# A nanobody against the helical face of a RelE/StbE toxin

The nanobody covered a mostly helical surface of its target, a RelE/StbE family addiction module toxin from Parabacteroides, where hydrophobic side chains lay among polar and charged ones. The structures and the effect of each swap were predicted by computer, with nothing measured in a lab.

Target sequence: MQVVWLDEAKVLFKEAISFGFLAFGEKAVIRFVDEVQRTNERLSVFPRLGKIEPALRGLKREYRSLVVHKNYKVIYYIDDDMVFIASFWSTRCNPNSLRSGIKKIR

Starting nanobody: EVQLVESGGGLVQPGGSLTLSCAASGFTFSSFTMAWYRQAPGKKRELVAGITSLGRTHYMDSVKGRFTISRDNAKNSVYLQMNSLRAEDTAVYYCAAKLLTTTEGVTFYSYWGQGTLVTVSS

Backbone model:
Amino acid sequence: MQVVWLDEAKVLFKEAISFGFLAFGEKAVIRFVDEVQRTNERLSVFPRLGKIEPALRGLKREYRSLVVHKNYKVIYYIDDDMVFIASFWSTRCNPNSLRSGIKKIR
Amino acid sequence: EVQLVESGGGLVQPGGSLTLSCAASGFTFSSFTMAWYRQAPGKKRELVAGITSLGRTHYMDSVKGRFTISRDNAKNSVYLQMNSLRAEDTAVYYCAAKLLTTTEGVTFYSYWGQGTLVTVSS
């Protein structure tokens, strides 16, 4: 199953990488990116691996989440036999901000 | 051709101030994370301050409240305002630019300037 990253998720991932260079260094960022790439591969084979995201209940799409790194998770949904990564979310952020950001995706 | 050129280093007394500048060329500056590193003699190079392409800043603990990083994308420049300087701030300061791209492959860019010396001495 193809995995497609939406624009918001790409922006948030790039920002996580940028912060990672500053906070944790280049070696940690390389490992972090490798973890995200492995997550893409897992979702391409096992698209329902992530749990239904509790913070996003009641929305029209069924959003799932999968922890990628101790402080980050991908937020995604399945449509037309594809996985759409809708957000790359820090687990330290307020879940209400996640819900507000997701509602902007049409 | 990529260039990062630091300036503004010099000799300053404890408690003094300096502003470091880094002029960049040869790459899409606004897409890069910019940072200042420093290296004192016999010590490892360490991150001092950084600023992401979206303007998020990060500082090492010993410089928080004394140093301010900023960027001007129109001038392809990054700055480090250093206030309340101490003897332990003596080092060569390096400008760095970092970017990772993931367009169906991972490409990592890491560019470094030649450094500018800051000496804090009585």
């Amino acid at each position: 199953m193809q995995v497609v990253w939406l624009d918001e998720a790409k922006v948030l991932f790039k920002e996580a990488i940028s912060f990672g260079f500053l906070a944790f260094g280049e070696k940690a960022v390389i490992r972090f990116v490798d973890e995200v790439q492995r997550t893409n591969e897992r979702l391409s084979v096992f698209p329902r691996l992530g749990k239904i995201e509790p913070a996003l209940r009641g929305l029209k799409r069924e959003y799932r989440s999968l922890v990628v790194h101790k402080n980050y998770k991908v937020i995604y949904y399945i449509d037309d036999d594809m996985v759409f990564i809708a957000s790359f979310w820090s687990t330290r952020c307020n879940p209400n901000s996640l819900r507000s950001g997701i509602k902007k995706i049409r | 051709e990529v260039q990062l050129v630091e300036s503004g280093g010099g000799l300053v007394q404890p408690g003094g101030s300096l502003t470091l500048s880094c002029a960049a060329s040869g790459f899409t500056f606004s897409s890069f994370t910019m940072a200042w590193y420093r290296q004192a003699p016999g010590k490892k190079r360490e991150l001092v301050a950084g600023i992401t392409s979206l303007g998020r800043t990060h500082y090492m603990d010993s410089v928080k409240g004394r140093f301010t990083i900023s960027r001007d994308n129109a001038k392809n420049s990054v700055y480090l305002q250093m206030n309340s300087l101490r003897a332990e701030d003596t080092a060569v300061y390096y400008c760095a630019a970092k970017l990772l791209t993931t367009t169906e492959g991972v490409t990592f860019y890491s560019y470094w300037g030649q450094g500018t010396l800051v000496t804090v001495s009585s």

Residues are numbered sequentially along each chain, not by an antibody scheme. At the start, the binder's CDR1 and CDR2 loops lay along the target from Glu15 to Ala23, while CDR3 covered target Ile17, Phe21, Glu26 and Val33. Each step made one swap in the template, meaning the best design so far, and was judged against it.

## The bases of CDR1 and CDR3

The first swap, M34L, changed a CDR1 methionine that only grazed target Leu22. The variant ranked about level with the template and was not kept. Leucine made no lasting contact with the toxin, so this position probably contributed little to the interface.

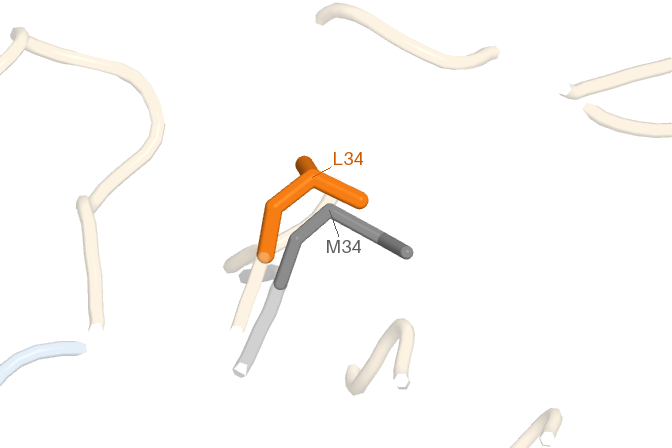
The M34L site, with the old side chain gray and the new one orange; target residues, blue in close-ups, are too distant to appear here. Only one of the repeated predictions is pictured each time, with dashes for its possible hydrogen bonds; the discussion ignores those that don't recur across predictions.

At the base of CDR3, K98T replaced a lysine that lay against target Phe21 and formed a salt bridge with target Glu26. The predicted effect was large and positive, and the variant became the template. Thr98 kept the Phe21 contact without the salt bridge. Further along the loop, Thr102, Val106 and Phe108 gained contacts with target Val33, Ile30 and Val29, respectively, while binder Leu100 lost Val33. A compact side chain may have let CDR3 settle onto this hydrophobic patch, outweighing an ion pair whose partners must give up water to meet.

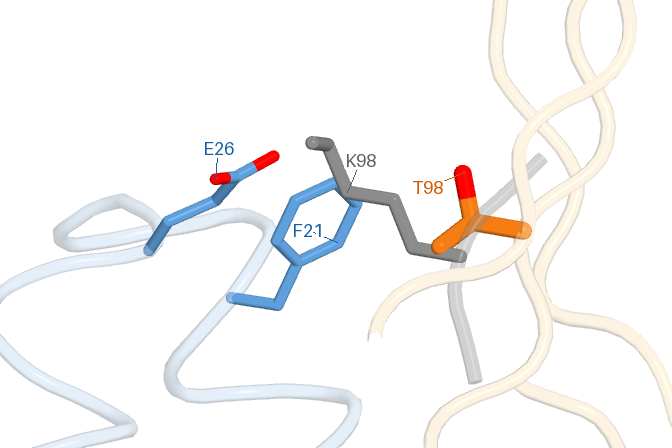
K98T beside target Phe21 and Glu26.

## CDR2 along the target helix

Binder Thr52 hydrogen-bonded to target Glu15 and rested against Ser18 and Phe19 of the same helix. With T52H, the design ranked far lower. It could not be placed on the toxin with confidence, so its contacts were unknown, although a ring may simply have been too bulky here.

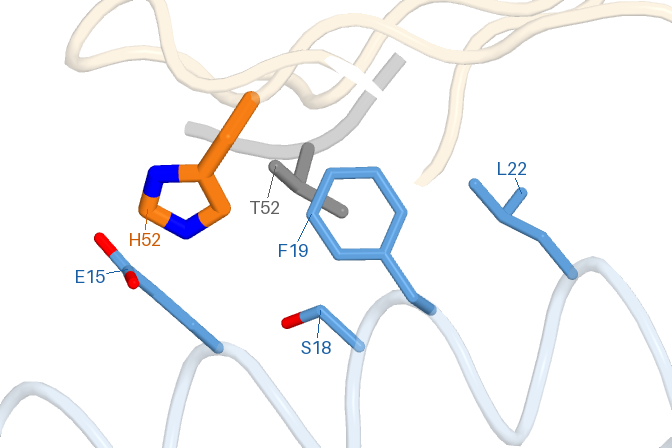
T52H with target Glu15, Ser18, Phe19 and Leu22.

T52M exchanged the same threonine, and the hydroxyl it offered Glu15, for a long, flexible side chain. This was expected to reduce affinity sharply. Met52 touched target Ser18, Phe19 and Leu22 but made no hydrogen bond to Glu15. Binder His58 gained target Phe19, and binder Thr102 lost target Val33. The added nonpolar contact apparently could not replace a close polar fit.

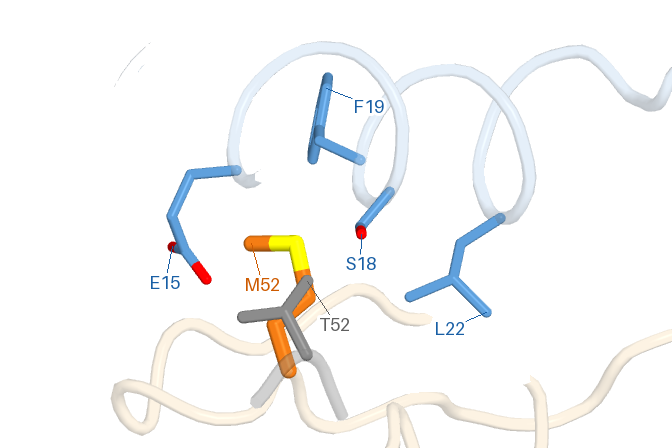
T52M among target Glu15, Ser18, Phe19 and Leu22.

T52L put a branched hydrocarbon in the threonine's place beside target Glu15, Ser18 and Phe19. The predicted effect was strongly negative. Leu52 reached all three and Leu22 too, but the hydrogen bond was gone, and CDR3 lost contacts with target Ile30 and Val33. All three replacements were larger than threonine and lacked its hydroxyl, so size and hydrogen bonding could each have mattered. Thr52 stayed.

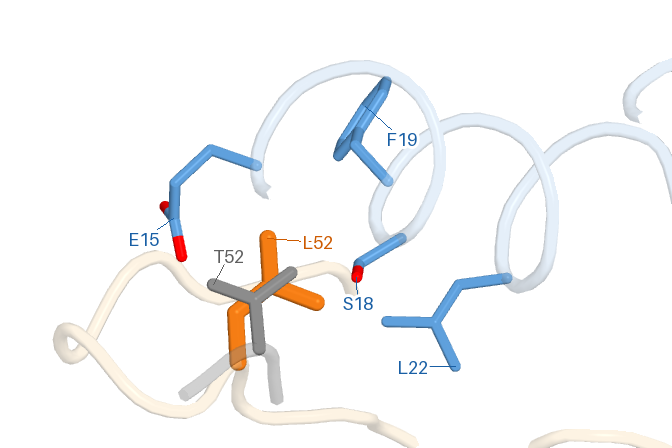
T52L facing target Glu15, Ser18, Phe19 and Leu22.

Further along CDR2, His58 lay on target Leu22 and Ala23, and H58F made its ring nonpolar. The ranking hardly moved, and the template kept histidine. Phe58 held both contacts and added target Phe19, which suggested that the histidine's nitrogens were dispensable in this template.

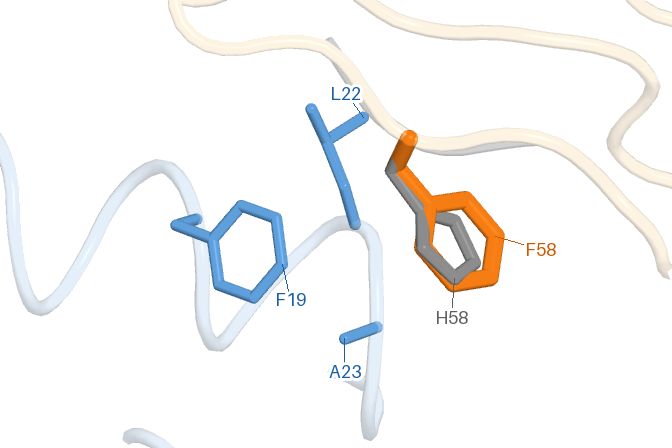
H58F next to target Phe19, Leu22 and Ala23.

The swap R56F replaced a CDR2 arginine that leaned on target Phe19. This variant ranked lower and was set aside. Phe56 did not pair with the target's ring and only brushed Glu15. Arginine's length and flexibility probably allowed a contact that a rigid aromatic group could not reproduce.

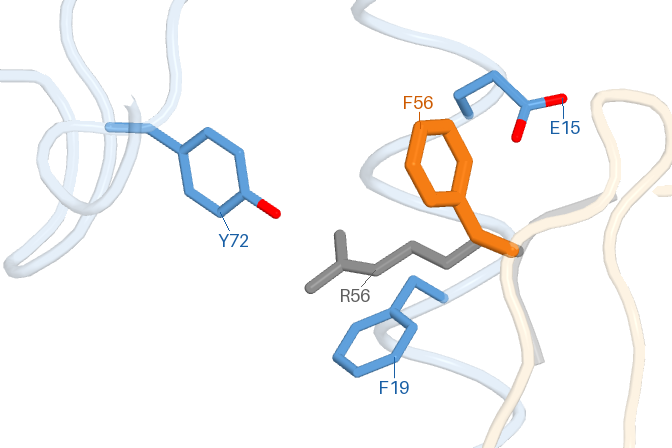
R56F with target Glu15, Phe19 and Tyr72.

Binder Leu54 pressed against target Glu15 and hydrogen-bonded to it through the backbone. Shortening it with L54T was expected to reduce affinity, so leucine remained. Thr54 still touched Glu15, but the backbone bond disappeared, as did the contact between binder Thr102 and target Val33. Leucine may have helped hold the loop where its backbone could reach the glutamate.

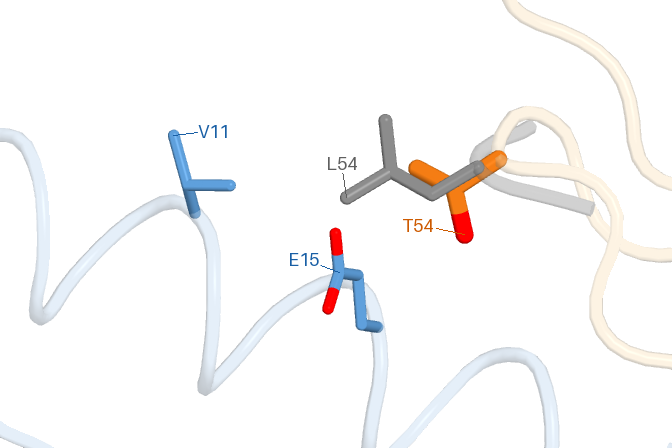
L54T near target Val11 and Glu15.

H58M returned to the binder histidine over target Leu22 and Ala23, this time with an unbranched side chain. The predicted effect was negative, and the swap was dropped. Met58 touched target Phe19, Leu22 and Ala23, just as phenylalanine had, so the contacts alone did not explain the difference. One reading was that a flat, rigid ring sat better on this surface than a mobile chain.

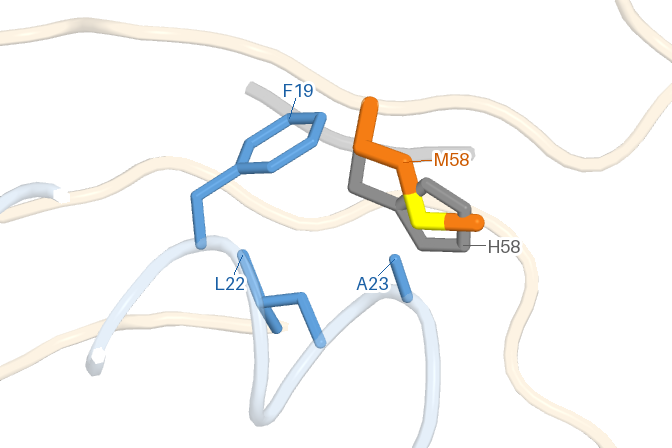
H58M alongside target Phe19, Leu22 and Ala23.

## Around target Phe21 and Leu22

In CDR3, L100F enlarged a leucine that sat on target Ile17 and Phe21. The predicted effect was neutral, leaving the template unchanged. Phe100 kept Ile17 but traded Phe21 for target Lys14 and Ser18. Binder Val106 and Phe108 gained target Val29 and Ile17, respectively, while binder Thr102 lost Val33 and Phe108 lost Ile30. The ring seemed to redistribute the packing without improving it.

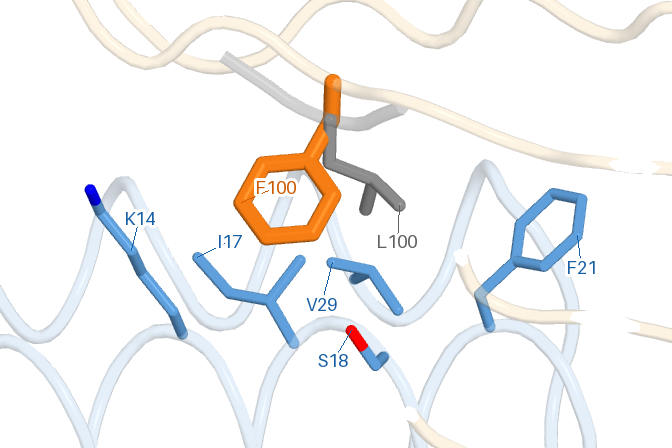
L100F amid target Lys14, Ile17, Ser18, Phe21 and Val29.

Gly50, at the start of CDR2, made only glancing contact with target Leu22, and G50W gave it the largest side chain available. The design ranked far below the template and was discarded. Trp50 spread across target Glu15, Ser18, Phe19 and Leu22, and the nanobody shifted on the toxin. Its framework residues Tyr37 and Leu47 gained contacts with Leu22 and Phe19, respectively. However, binder Thr33 left Leu22, and binder Thr52 lost both Ser18 and its hydrogen bond to Glu15. There was probably no room for an indole in the original arrangement.

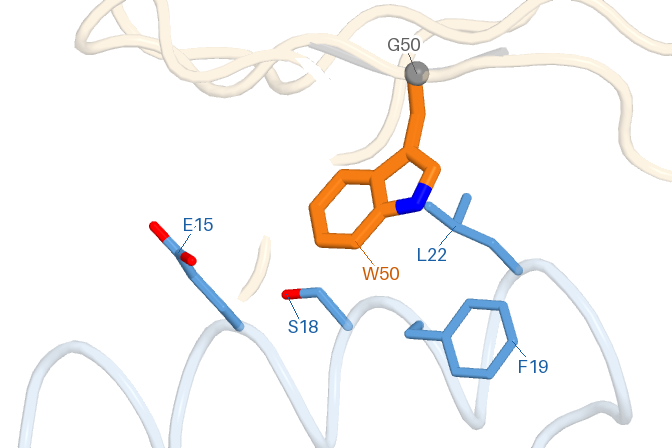
G50W, with the old binder laid onto the new pose, beside target Glu15, Ser18, Phe19 and Leu22.

In CDR1, T33I replaced a threonine that hydrogen-bonded to target Ser18 and touched Leu22. Predicted affinity was essentially unchanged, and threonine was retained. Ile33 lay against target Ser18, Phe21 and Leu22, while binder Thr102 lost target Val33. Broader nonpolar contact may have made up for the missing hydrogen bond.

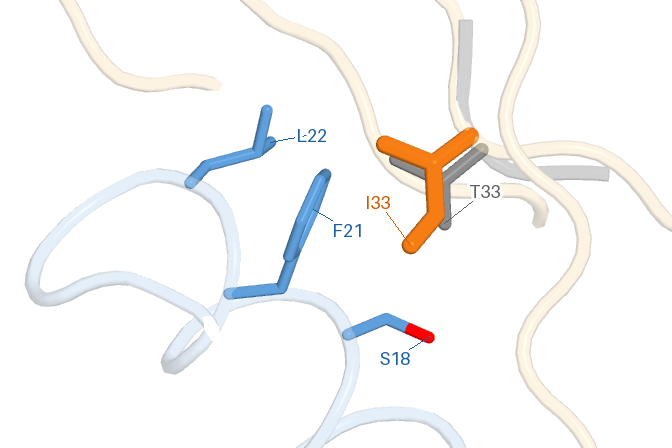
T33I against target Ser18, Phe21 and Leu22.

The next step, T98V, exchanged a hydroxyl for a methyl group on the CDR3 residue touching target Phe21. It ranked alongside the template, which kept Thr98. Valine held the same contact, although binder Phe108 lost target Ile30. Since the two side chains have nearly the same shape, the earlier gain here probably came from replacing lysine with something compact, with little owed to the hydroxyl.

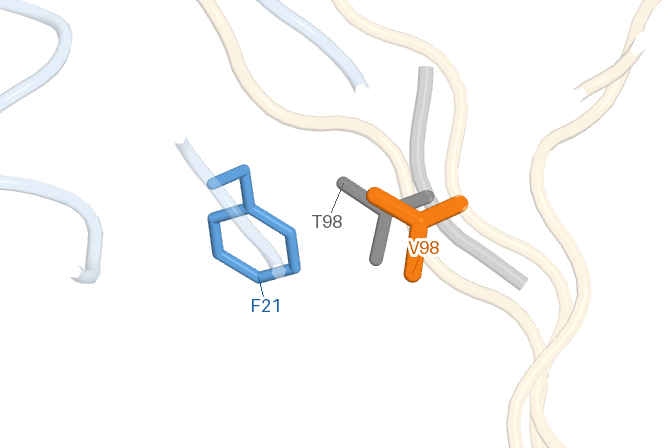
T98V next to target Phe21.

L100I moved the branch point of the binder leucine that rested on target Ile17 and Phe21. This swap was expected to enhance affinity, and it joined K98T in the template. Ile100 touched the same two residues, so the contacts offered no explanation. Branching nearer the backbone may have steadied CDR3 or fitted the patch more closely than either leucine or phenylalanine did.

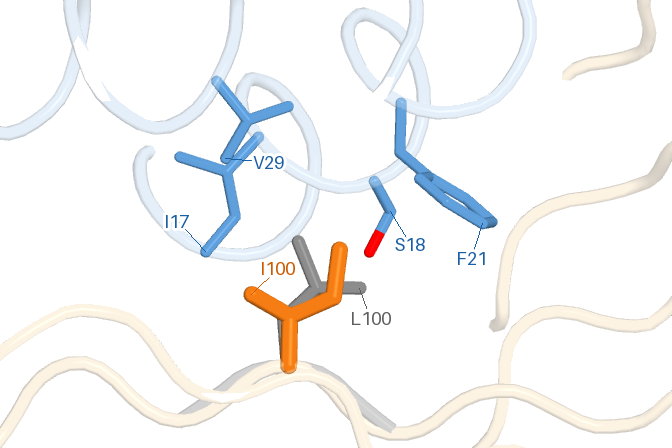
L100I with target Ile17, Ser18, Phe21 and Val29.

## The edge near target Lys14 and Glu15

Ser31 in CDR1 used its backbone to hydrogen-bond to target Lys14, and S31D placed a negative charge there. The ranking stayed about the same, so the swap was not carried forward. Asp31 preserved the backbone bond and added a salt bridge to the lysine. At a presumably exposed edge, competition from water could have left that pair worth little.

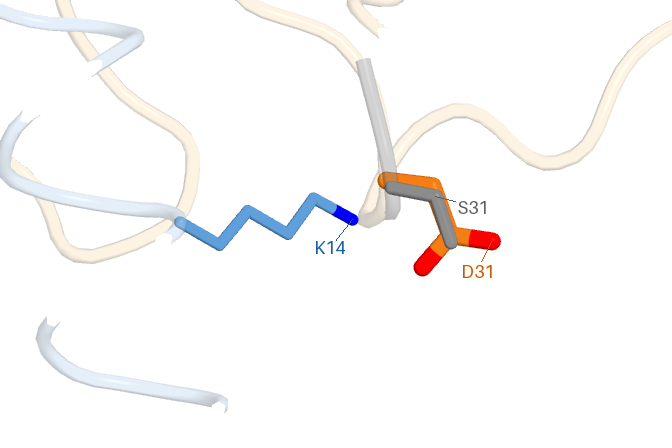
S31D beside target Lys14.

S31W put a bulky aromatic group on the same binder serine, whose backbone held target Lys14. The predicted effect was again neutral, and serine stayed. Trp31 had no stable contact with the toxin, even through its backbone. As neither reinforcing nor losing the link made a clear difference, position 31 appeared to bear little of the load.

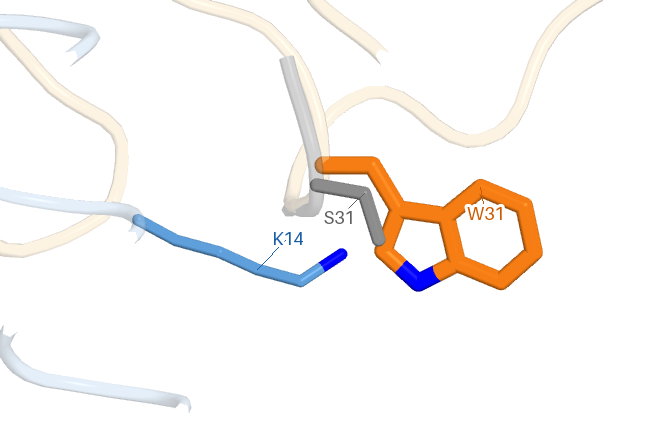
S31W shown with target Lys14.

In CDR2, S53L replaced a serine that scarcely reached target Glu15. The variant ranked higher and became the template. Leu53 lay against target Lys14 and Ser18 and made a backbone hydrogen bond to Glu15, while its neighbour Leu54 gained target Val11. The leucine probably filled unused space beside the helix, where the hydrocarbon stem of a lysine can serve as a packing surface, and so helped seat the loop.

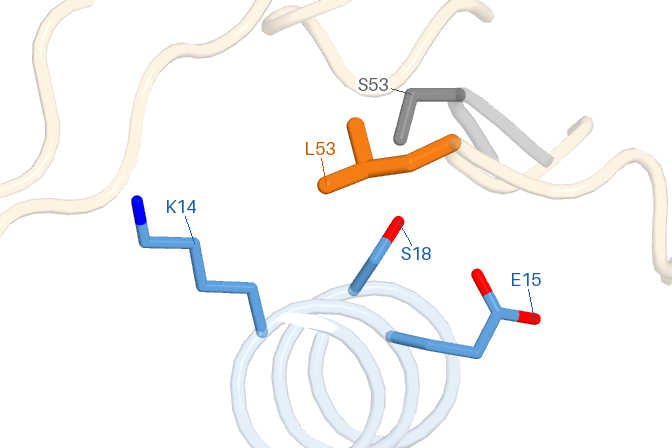
S53L among target Lys14, Glu15 and Ser18.

## CDR3 beside target Glu26

Binder Phe108 nestled among target Phe21, Glu26, Val29 and Ile30, and F108Y added a hydroxyl to its ring. No appreciable change in affinity was predicted, and the template kept phenylalanine. Tyr108 hydrogen-bonded to the backbone of Glu26 and retained the other contacts except Ile30. The polar gain and the nonpolar loss may have cancelled.

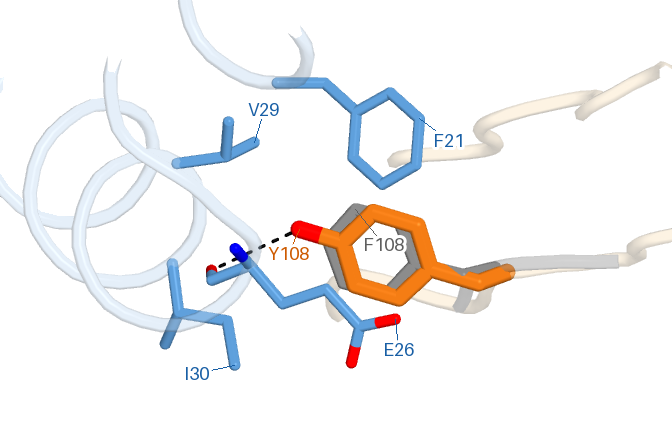
F108Y surrounded by target Phe21, Glu26, Val29 and Ile30.

## The whole interface

The best design carried K98T, L100I and S53L. It ranked far higher than the starting nanobody, and its interface was predicted with confidence.

Final nanobody: EVQLVESGGGLVQPGGSLTLSCAASGFTFSSFTMAWYRQAPGKKRELVAGITLLGRTHYMDSVKGRFTISRDNAKNSVYLQMNSLRAEDTAVYYCAATLITTTEGVTFYSYWGQGTLVTVSS

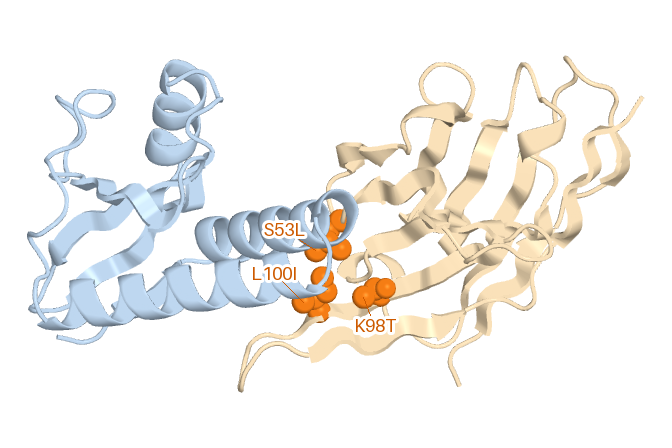
The final complex, with the target pale blue, the binder pale orange and the side chains changed by S53L, K98T and L100I as orange spheres.

The predictions favored a binder that held two neighbouring parts of this surface. Over the target's hydrophobic patch of Ile17, Phe21, Val29, Ile30 and Val33, CDR3 did best with a compact threonine or valine at 98 and isoleucine at 100. Either phenylalanine or tyrosine served at 108, with binder Thr102 and Val106 completing the cover.

Along the target helix from Val11 to Ala23, the favored CDR2 had threonine at 52 and leucines at 53 and 54, all hydrogen-bonded to target Glu15, the leucines through their backbones. It also had arginine at 56 reaching target Phe19, and a flat ring at 58 over target Leu22 and Ala23. Binder positions 31, 33 and 34 tolerated the swaps tried.

In the binder, the predictions argued most strongly against bulk at 50 or 52 and lysine at 98, and also against threonine at 54, phenylalanine at 56 and methionine at 58. Overall they favored close nonpolar fit over salt bridges, provided the hydrogen bonds to target Glu15 stayed intact.